# Mutating a helical minibinder against a bacterial UPF0145 protein

The target is the bacterial UPF0145 protein CSA66_03885: MMVTTTATVPGYRVTGYKGMAWGLTVRAKNIGQDLLAGCKNITGGEVGGYVELLQQARQSAIDRLSDKAAKLGADAVVEVRFGASAIAQGMAEIVAYGTAVTVEPA

The starting design is a 74-residue minibinder: DNKAEFRRELRRAYRRAIRIFEALNKRFSRAMDALNKNPGDEDALEEVERVQREKEEAKREFQKELRDLYEEFQ

Folding the sequences together gives this model.
């Protein structure tokens, strides 16, 4: 599954539109020790654990987006965009969405 | 002790919240599947809006639950 933020896939032409594809992921940090300790200790900036949480959530959202597009019979997802929402401290939702298309070499 | 109990309650609260949001996301996906087949599906559009409202409510309830736990164990 080719995934791109552009309107087209380089080297290919769009041959059909299959609909909207999306991937939704909800993730929380390692619950327990980190959250208990974190209520006292915020290291400089937002902390590396939160960055890793968001990176893993983004990858999972892309994977789920790709699975949805495959079920629609697509070859690629174009104009991919991301949204992020904090649910609570250490818990976030990431969405990836785009247009599922069929393509062939240009 | 109190720290161990707090960690258990906190972990339980976060795991429950994840399950609630995952269930809401499944409802969203079903409504979006319907919209892919018929963009004018008013019931599916209403369901998308309903899911969004329920997510906001679940977020508020979870944040309240967390506040109550931190107050109880501090």
């Amino acid at each position: 599954m080719m995934v791109t933020t552009t309107a087209t896939v380089p080297g290919y032409r769009v041959t059909g539109y299959k609909g909207m594809a999306w991937g939704l992921t909800v993730r929380a940090k390692n619950i327990g020790q980190d959250l208990l300790a974190g209520c006292k200790n915020i290291t400089g900036g937002e902390v590396g654990g939160y960055v890793e949480l968001l990176q893993q959530a983004r990858q999972s959202a892309i994977d789920r987006l790709s699975d949805k597009a495959a079920k629609l019979g697509a070859d690629a997802v174009v104009e991919v965009r991301f949204g992020a929402s904090a649910i609570a401290q250490g818990m976030a939702e990431i969405v990836a969405y785009g247009t599922a298309v069929t393509v062939e070499p240009a | 002790d109190n720290k161990a109990e707090f960690r258990r309650e906190l972990r339980r609260a976060y795991r429950r919240a994840i399950r609630i949001f995952e269930a809401l996301n499944k409802r969203f996906s079903r409504a979006m599947d319907a919209l892919n087949k018929n963009p004018g599906d008013e019931d599916a559009l209403e369901e998308v809006e309903r899911v969004q409202r329920e997510k906001e409510e679940a977020k508020r309830e979870f944040q309240k639950e967390l506040r109550d736990l931190y107050e109880e164990f501090q």

The target offers strands bearing Trp22, Leu24, Val26, Ile87 and Met91, a largely hydrophobic surface interrupted by Glu93. Its Ile31, Leu35 and Leu36 extend the site at one end. The binder lays its first helix along this surface, while its second meets the strands around target Ile87.

All structures and binding effects here are predicted by computer, and none is measured in a lab. Each mutant is built from and compared with the template, meaning the best design so far.

## R7M+R11F+N25M+M32N

In terms of predicted binding, R7M+R11F+N25M+M32N is a large step backward from the starting design. In the template, binder Asn25 hydrogen-bonds to target Glu93, and binder Met32 rests on target Met20 and Trp22. The mutant has no reliable pose, but a greasy side chain facing the acid and a polar one facing the hydrophobic patch are plausible mismatches.

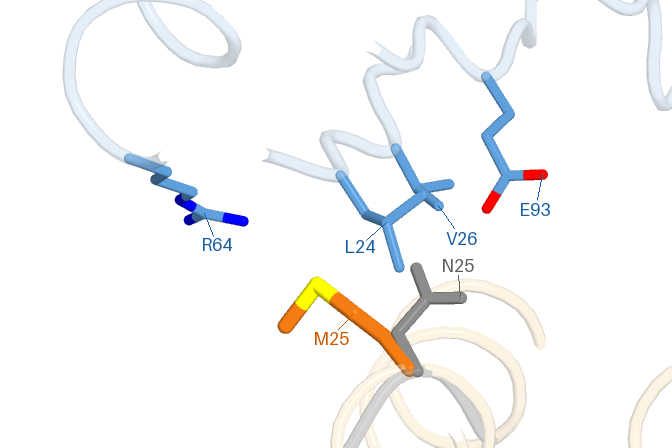
N25M overlaid on the template's pose near target Leu24, Val26, Arg64 and Glu93, with the old side chain gray, the new one orange and target residues blue. Here and below, any dashes link polar atoms that lie close in one sampled model; the text counts only contacts that most of the models share.

## K3Q+E9Q+F21Y

There is reason to expect that K3Q+E9Q+F21Y makes binding stronger. Binder Tyr21 keeps the phenylalanine's contacts with target Val26 and Ile87 and also reaches Glu93. A ring with a polar tip may suit this border between hydrophobic and charged surface, though its share of the gain is not isolated. Binder Gln3 only grazes target Leu36, where lysine packs, and position 9 stays off the interface. This mutant becomes the template.

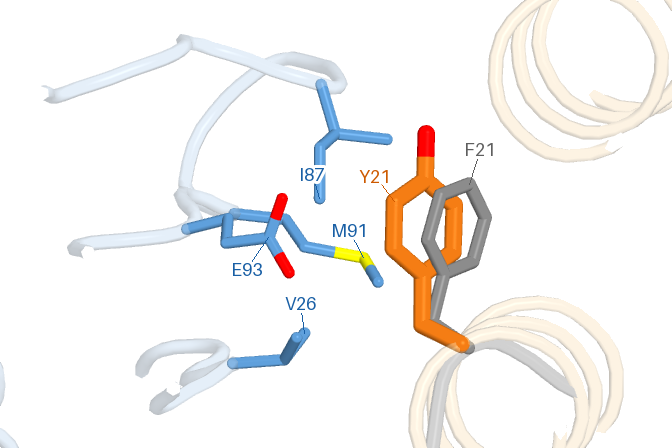
F21Y with target Val26, Ile87, Met91 and Glu93.

## R11S+Y14M+S29F+K59L

As modelled, R11S+Y14M+S29F+K59L renders the binder far less sticky. The template's Tyr14 lies against target Ile31 and Met91 and hydrogen-bonds to the Gln89 backbone, while binder Lys59 bonds to the backbone of target Ala86. Methionine and leucine side chains cannot make those bonds, which may be why no convincing pose emerges.

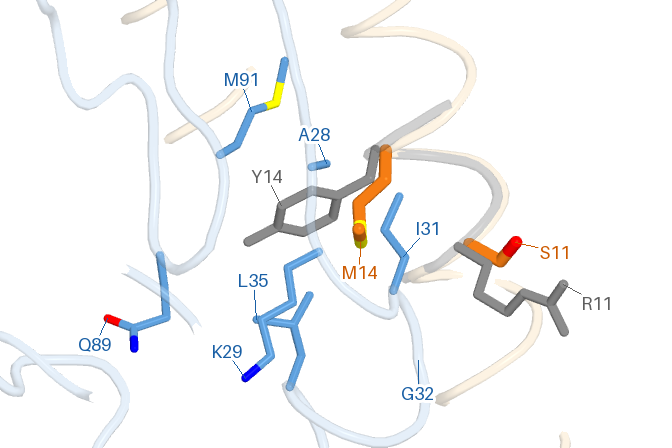
Y14M and R11S overlaid on the template's pose near target Ile31, Gly32, Gln89 and Met91.

## R7E+R15A+L66G

With R7E+R15A+L66G, predicted binding goes down. Binder Arg7 leans on target Gly32 and Leu36, whereas Glu7 finds no lasting partner, and position 15 has none either way. Binder Gly66 loses a faint touch on target Ala88 and may loosen its helix. Elsewhere, binder Leu10 settles onto target Leu35, but binder Phe62 leaves target Ile87.

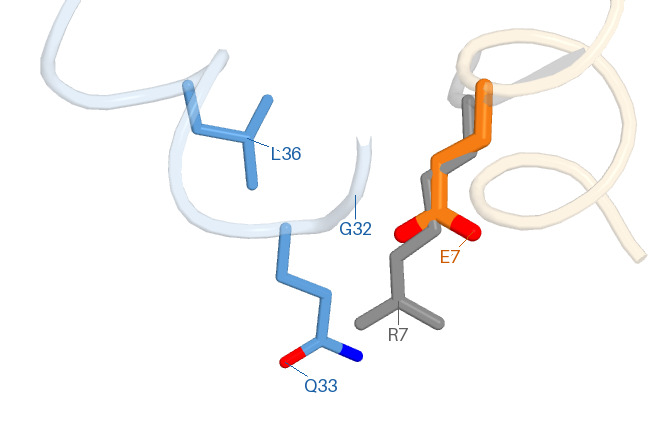
R7E with target Gly32, Gln33 and Leu36.

## A17W+N25A+K59F

Consider A17W+N25A+K59F. Relative to the template, computed affinity is sharply lowered. Binder Ala17 sits against target Met91, where tryptophan may not fit. The other mutations remove the groups that hydrogen-bond to target Glu93 and the Ala86 backbone. Without a dependable pose, crowding and lost bonds remain guesses.

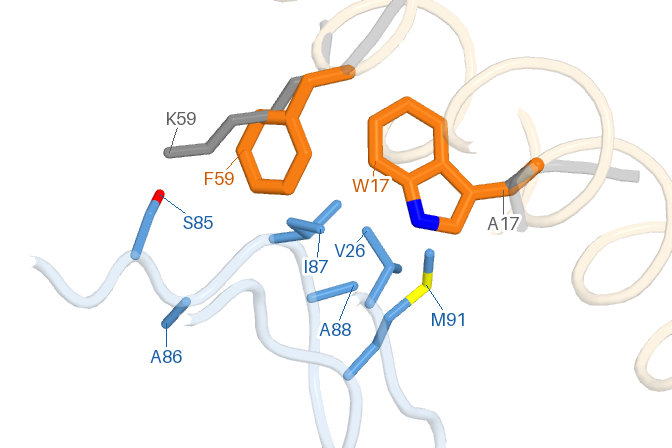
K59F and A17W overlaid on the template's pose near target Ala86, Ile87 and Met91.

## R11Y+I18R+F28L+Q63L

For predicted binding, R11Y+I18R+F28L+Q63L is a major step backward. The mutant cannot be placed with confidence, so the clues come from the template. Binder Ile18 covers target Met91, an unlikely home for arginine's charge. The leucines remove a ring lying on target Trp22 and Leu24 and an amide bonded to the target's Ile87 backbone.

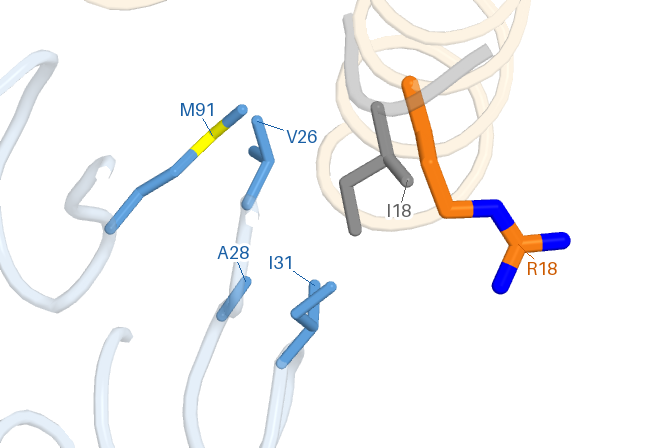
I18R overlaid on the template's pose near target Val26, Ala28, Ile31 and Met91.

## R7Y+Y14L+F62Y

R7Y+Y14L+F62Y is expected to make binding much weaker. Binder Leu14 still meets target Ile31 and Met91 but loses the bond to the Gln89 backbone. Binder Tyr62 now bonds to that backbone, while giving up target Ile87 and Met91, and binder Tyr7 retains only target Leu36. The relocated bond apparently cannot cover these losses, even with new packing by binder Ile18 and Tyr21.

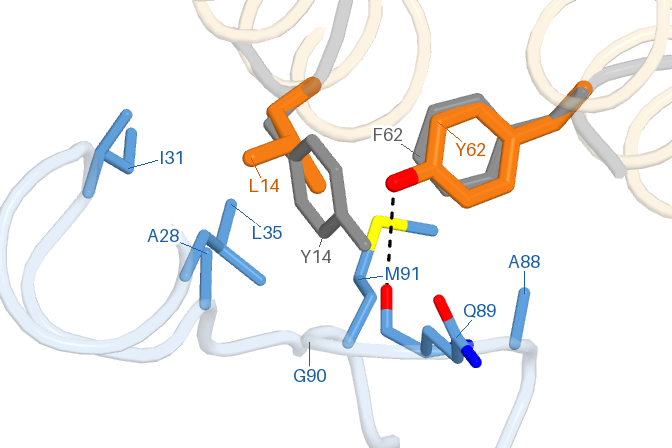
Y14L and F62Y with target Ile31, Ala88, Gln89 and Met91.

## Y14E+D33Q+K55H

In the prediction, Y14E+D33Q+K55H leaves the binder much less sticky. The template has salt bridges from binder Asp33 to target Lys68 and from binder Lys55 to target Glu93. The mutant's pose is uncertain, but it probably forfeits both, while replacing the Tyr14 ring with an acid beside the target's hydrophobic Ile31 and Met91.

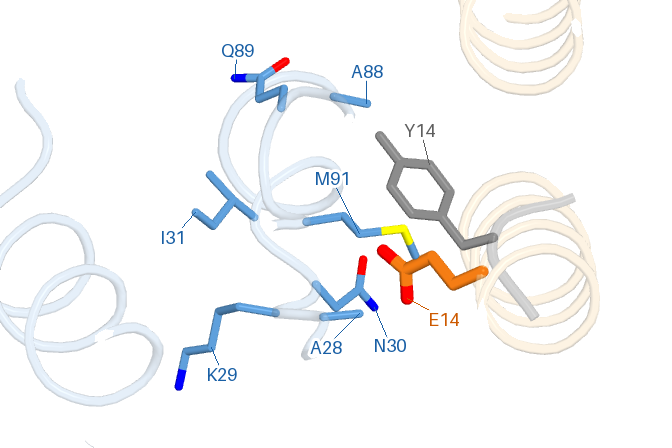
Y14E with target Ile31, Ala88, Gln89 and Met91.

## L10I+N36S+K59M+F62Y

What happens to modelled binding with L10I+N36S+K59M+F62Y is that it drops steeply. Binder Asn36 and Lys59 hydrogen-bond to the target backbone at Met20 and Ala86. Serine may be too short to substitute, and methionine lacks a donor. Binder Tyr62 also brings a hydroxyl to where phenylalanine meets target Ile87, Ala88 and Met91. No trustworthy pose is available to test these ideas.

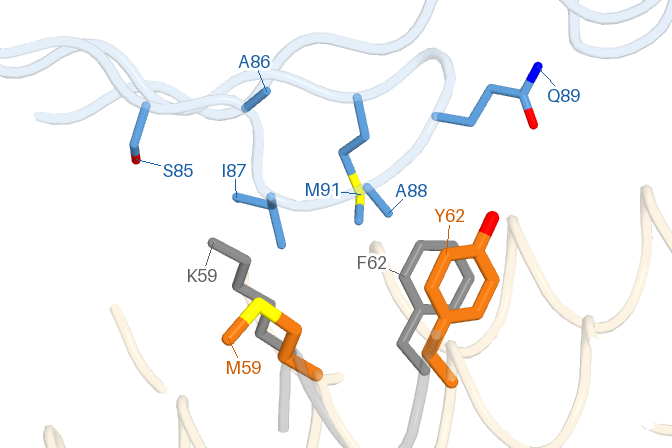
F62Y and K59M with target Ala86, Ile87, Ala88 and Met91.

## Q3E+F6L+R7N+Y70F

Take Q3E+F6L+R7N+Y70F. Predicted affinity is neither appreciably raised nor lowered. Binder Glu3 gains a salt bridge to target Lys40. Binder Asn7 trades arginine's contact with target Gly32 for hydrogen bonds to target Asp34 and the backbone of Leu35 and Leu36. Binder Leu6 and Phe70 pick up target Leu36 and Cys39, respectively. These added contacts do not explain the flat result, and the template stays.

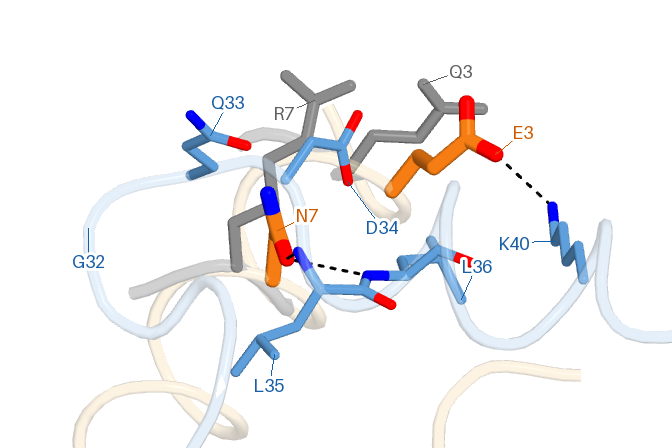
R7N and Q3E with target Asp34, Leu35, Leu36 and Lys40.

## R11V+Y21F+K55L

In terms of computed binding, R11V+Y21F+K55L falls far behind the template. Binder Tyr21 and Lys55 both engage target Glu93, so removing the hydroxyl and the positive charge may leave that acid poorly partnered. Binder Arg11's contact with target Gly32 could matter too, and the mutant yields no clear pose.

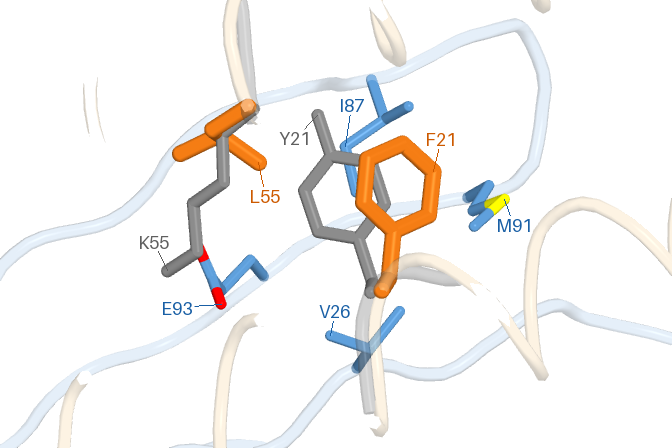
Y21F and K55L overlaid on the template's pose near target Val26, Ile87, Met91 and Glu93.

## I18L+S29D+M32G+F62L

There is reason to expect stronger binding from I18L+S29D+M32G+F62L. Where binder Ile18 contacts only target Met91, Leu18 also reaches target Val26, Arg27 and Ala28. The other positions shed packing: binder Asp29 keeps just the hydrogen bond to target Trp22, binder Gly32 merely brushes that ring, and binder Leu62 retains only target Ala88. Leu18's broader fit may outweigh those losses, although no mutant tests it alone. All four mutations enter the template.

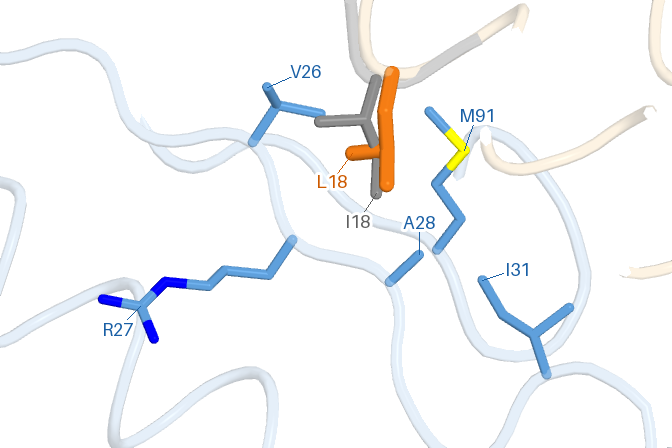
I18L with target Val26, Arg27, Ala28, Ile31 and Met91.

## R7N+Y14A+L18Q+Y21R

As modelled, R7N+Y14A+L18Q+Y21R renders the binder far less sticky. Binder Arg21 gains a salt bridge to target Glu93, but the neighbouring contacts thin out. Binder Ala14 keeps only target Ile31, binder Gln18 only target Met91, and binder Asn7 and Arg11 lose their hold. A new charge pair seems a poor exchange for so much packing.

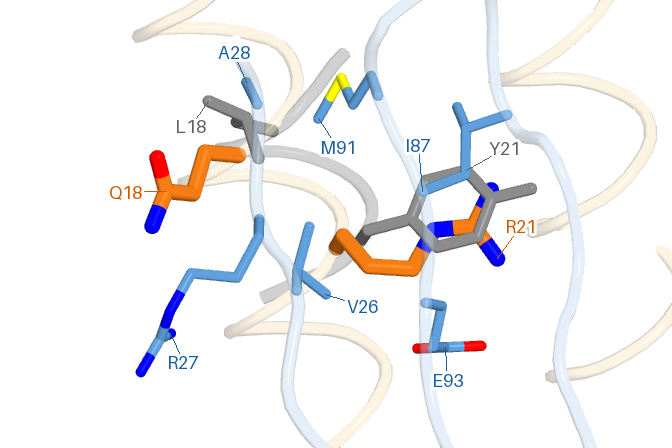
Y21R and L18Q with target Val26, Ile87, Met91 and Glu93.

## L10V+Y14H+D29P+N36Y

With L10V+Y14H+D29P+N36Y, predicted binding goes down sharply. Binder His14 preserves the bond to the target's Gln89 backbone but leaves target Ile31, Leu35, Ala88 and Met91 for Ala28 and Gly90. Binder Val10 slips off target Gly32. Binder Pro29 and Tyr36 lose the hydrogen bonds to target Trp22 and the Met20 backbone, and proline probably distorts the helix.

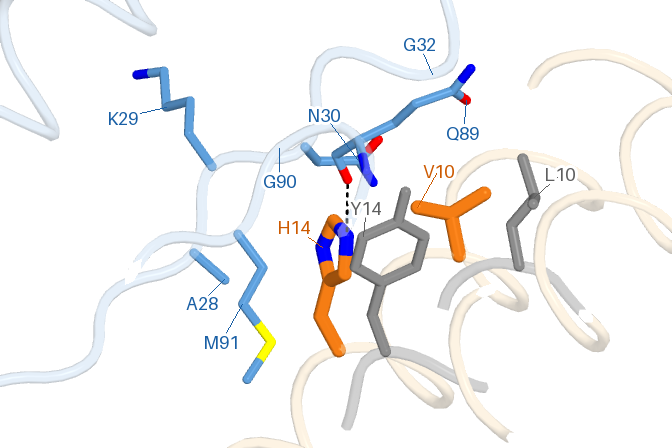
Y14H and L10V with target Ala28, Asn30, Gln89 and Gly90.

## Y14F+F28Y+K55P+Y70D

Consider Y14F+F28Y+K55P+Y70D. Expected affinity is greatly lowered, and no pose is well defined. Binder Phe14 lacks the hydroxyl that bonds to the target's Gln89 backbone, while binder Pro55 cannot pair with target Glu93 and may kink its helix. The other mutations add polarity near target Trp22, Leu24 and Leu35, so the blame may be shared.

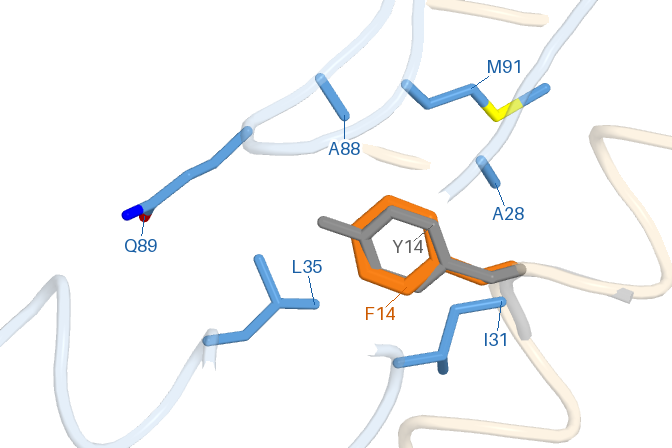
Y14F overlaid on the template's pose near target Ile31, Leu35, Gln89 and Met91.

## E42Q+E46R+E72K

In terms of predicted binding, E42Q+E46R+E72K is neither a clear gain nor a clear loss. These positions on the binder's second helix make no sustained target contact before or after, which probably explains why they tolerate the shift in charge. The template is kept.

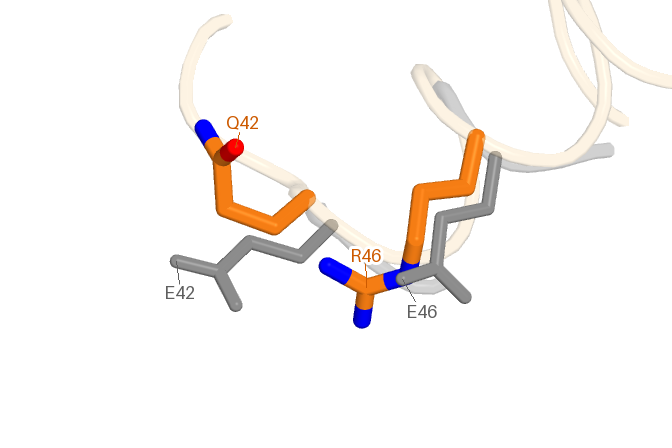
E42Q and E46R, with no target residue close enough to draw.

## The final design and what the target wants

The best design carries K3Q+E9Q+F21Y and I18L+S29D+M32G+F62L, and is predicted to bind better than the start, with a confidently modelled interface: DNQAEFRRQLRRAYRRALRIYEALNKRFDRAGDALNKNPGDEDALEEVERVQREKEEAKRELQKELRDLYEEFQ

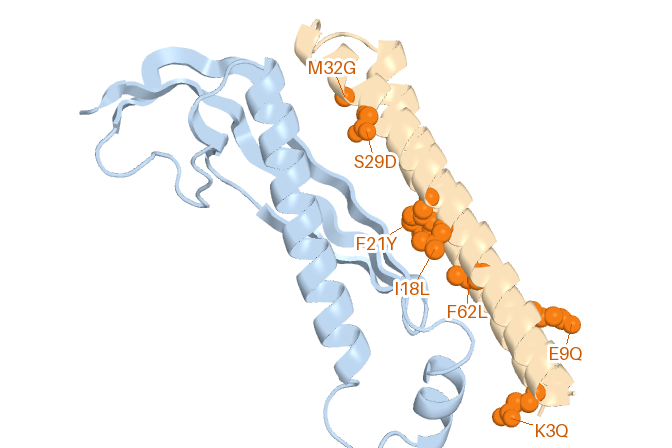
The whole final complex, with the target pale blue, the binder pale orange and side chains that differ from the start as orange spheres.

Every mutant combines several mutations, so preferences at single positions are inferences. The predictions favor a core of binder Tyr14, Ala17, Leu18 and Tyr21 over target Val26, Ile31, Ile87 and Met91. Tyr14 supplies both a ring and a hydrogen bond to the target backbone, and every mutant replacing it fares much worse. Binder position 17 appears to suit a small side chain, 18 an aliphatic one, and 21 a ring with a polar tip.

Around this core, the predictions favor binder Asn25 and Lys55 as polar partners for target Glu93, and binder Phe28 on target Trp22 and Leu24. They also favor keeping binder Arg11 and Lys59, the salt bridge from binder Asp33 to target Lys68, and the amides of binder Asn36 and Gln63, which bond to the target backbone. Binder position 62 accommodates phenylalanine or leucine, while both mutants with tyrosine there do poorly.

The modelled results argue against charged or polar residues at binder position 18, prolines within the helices, and hydrophobic replacements for side chains that make hydrogen bonds or salt bridges. Extra contacts near the binder's N-terminus and charge changes away from the interface bring no evident predicted gain.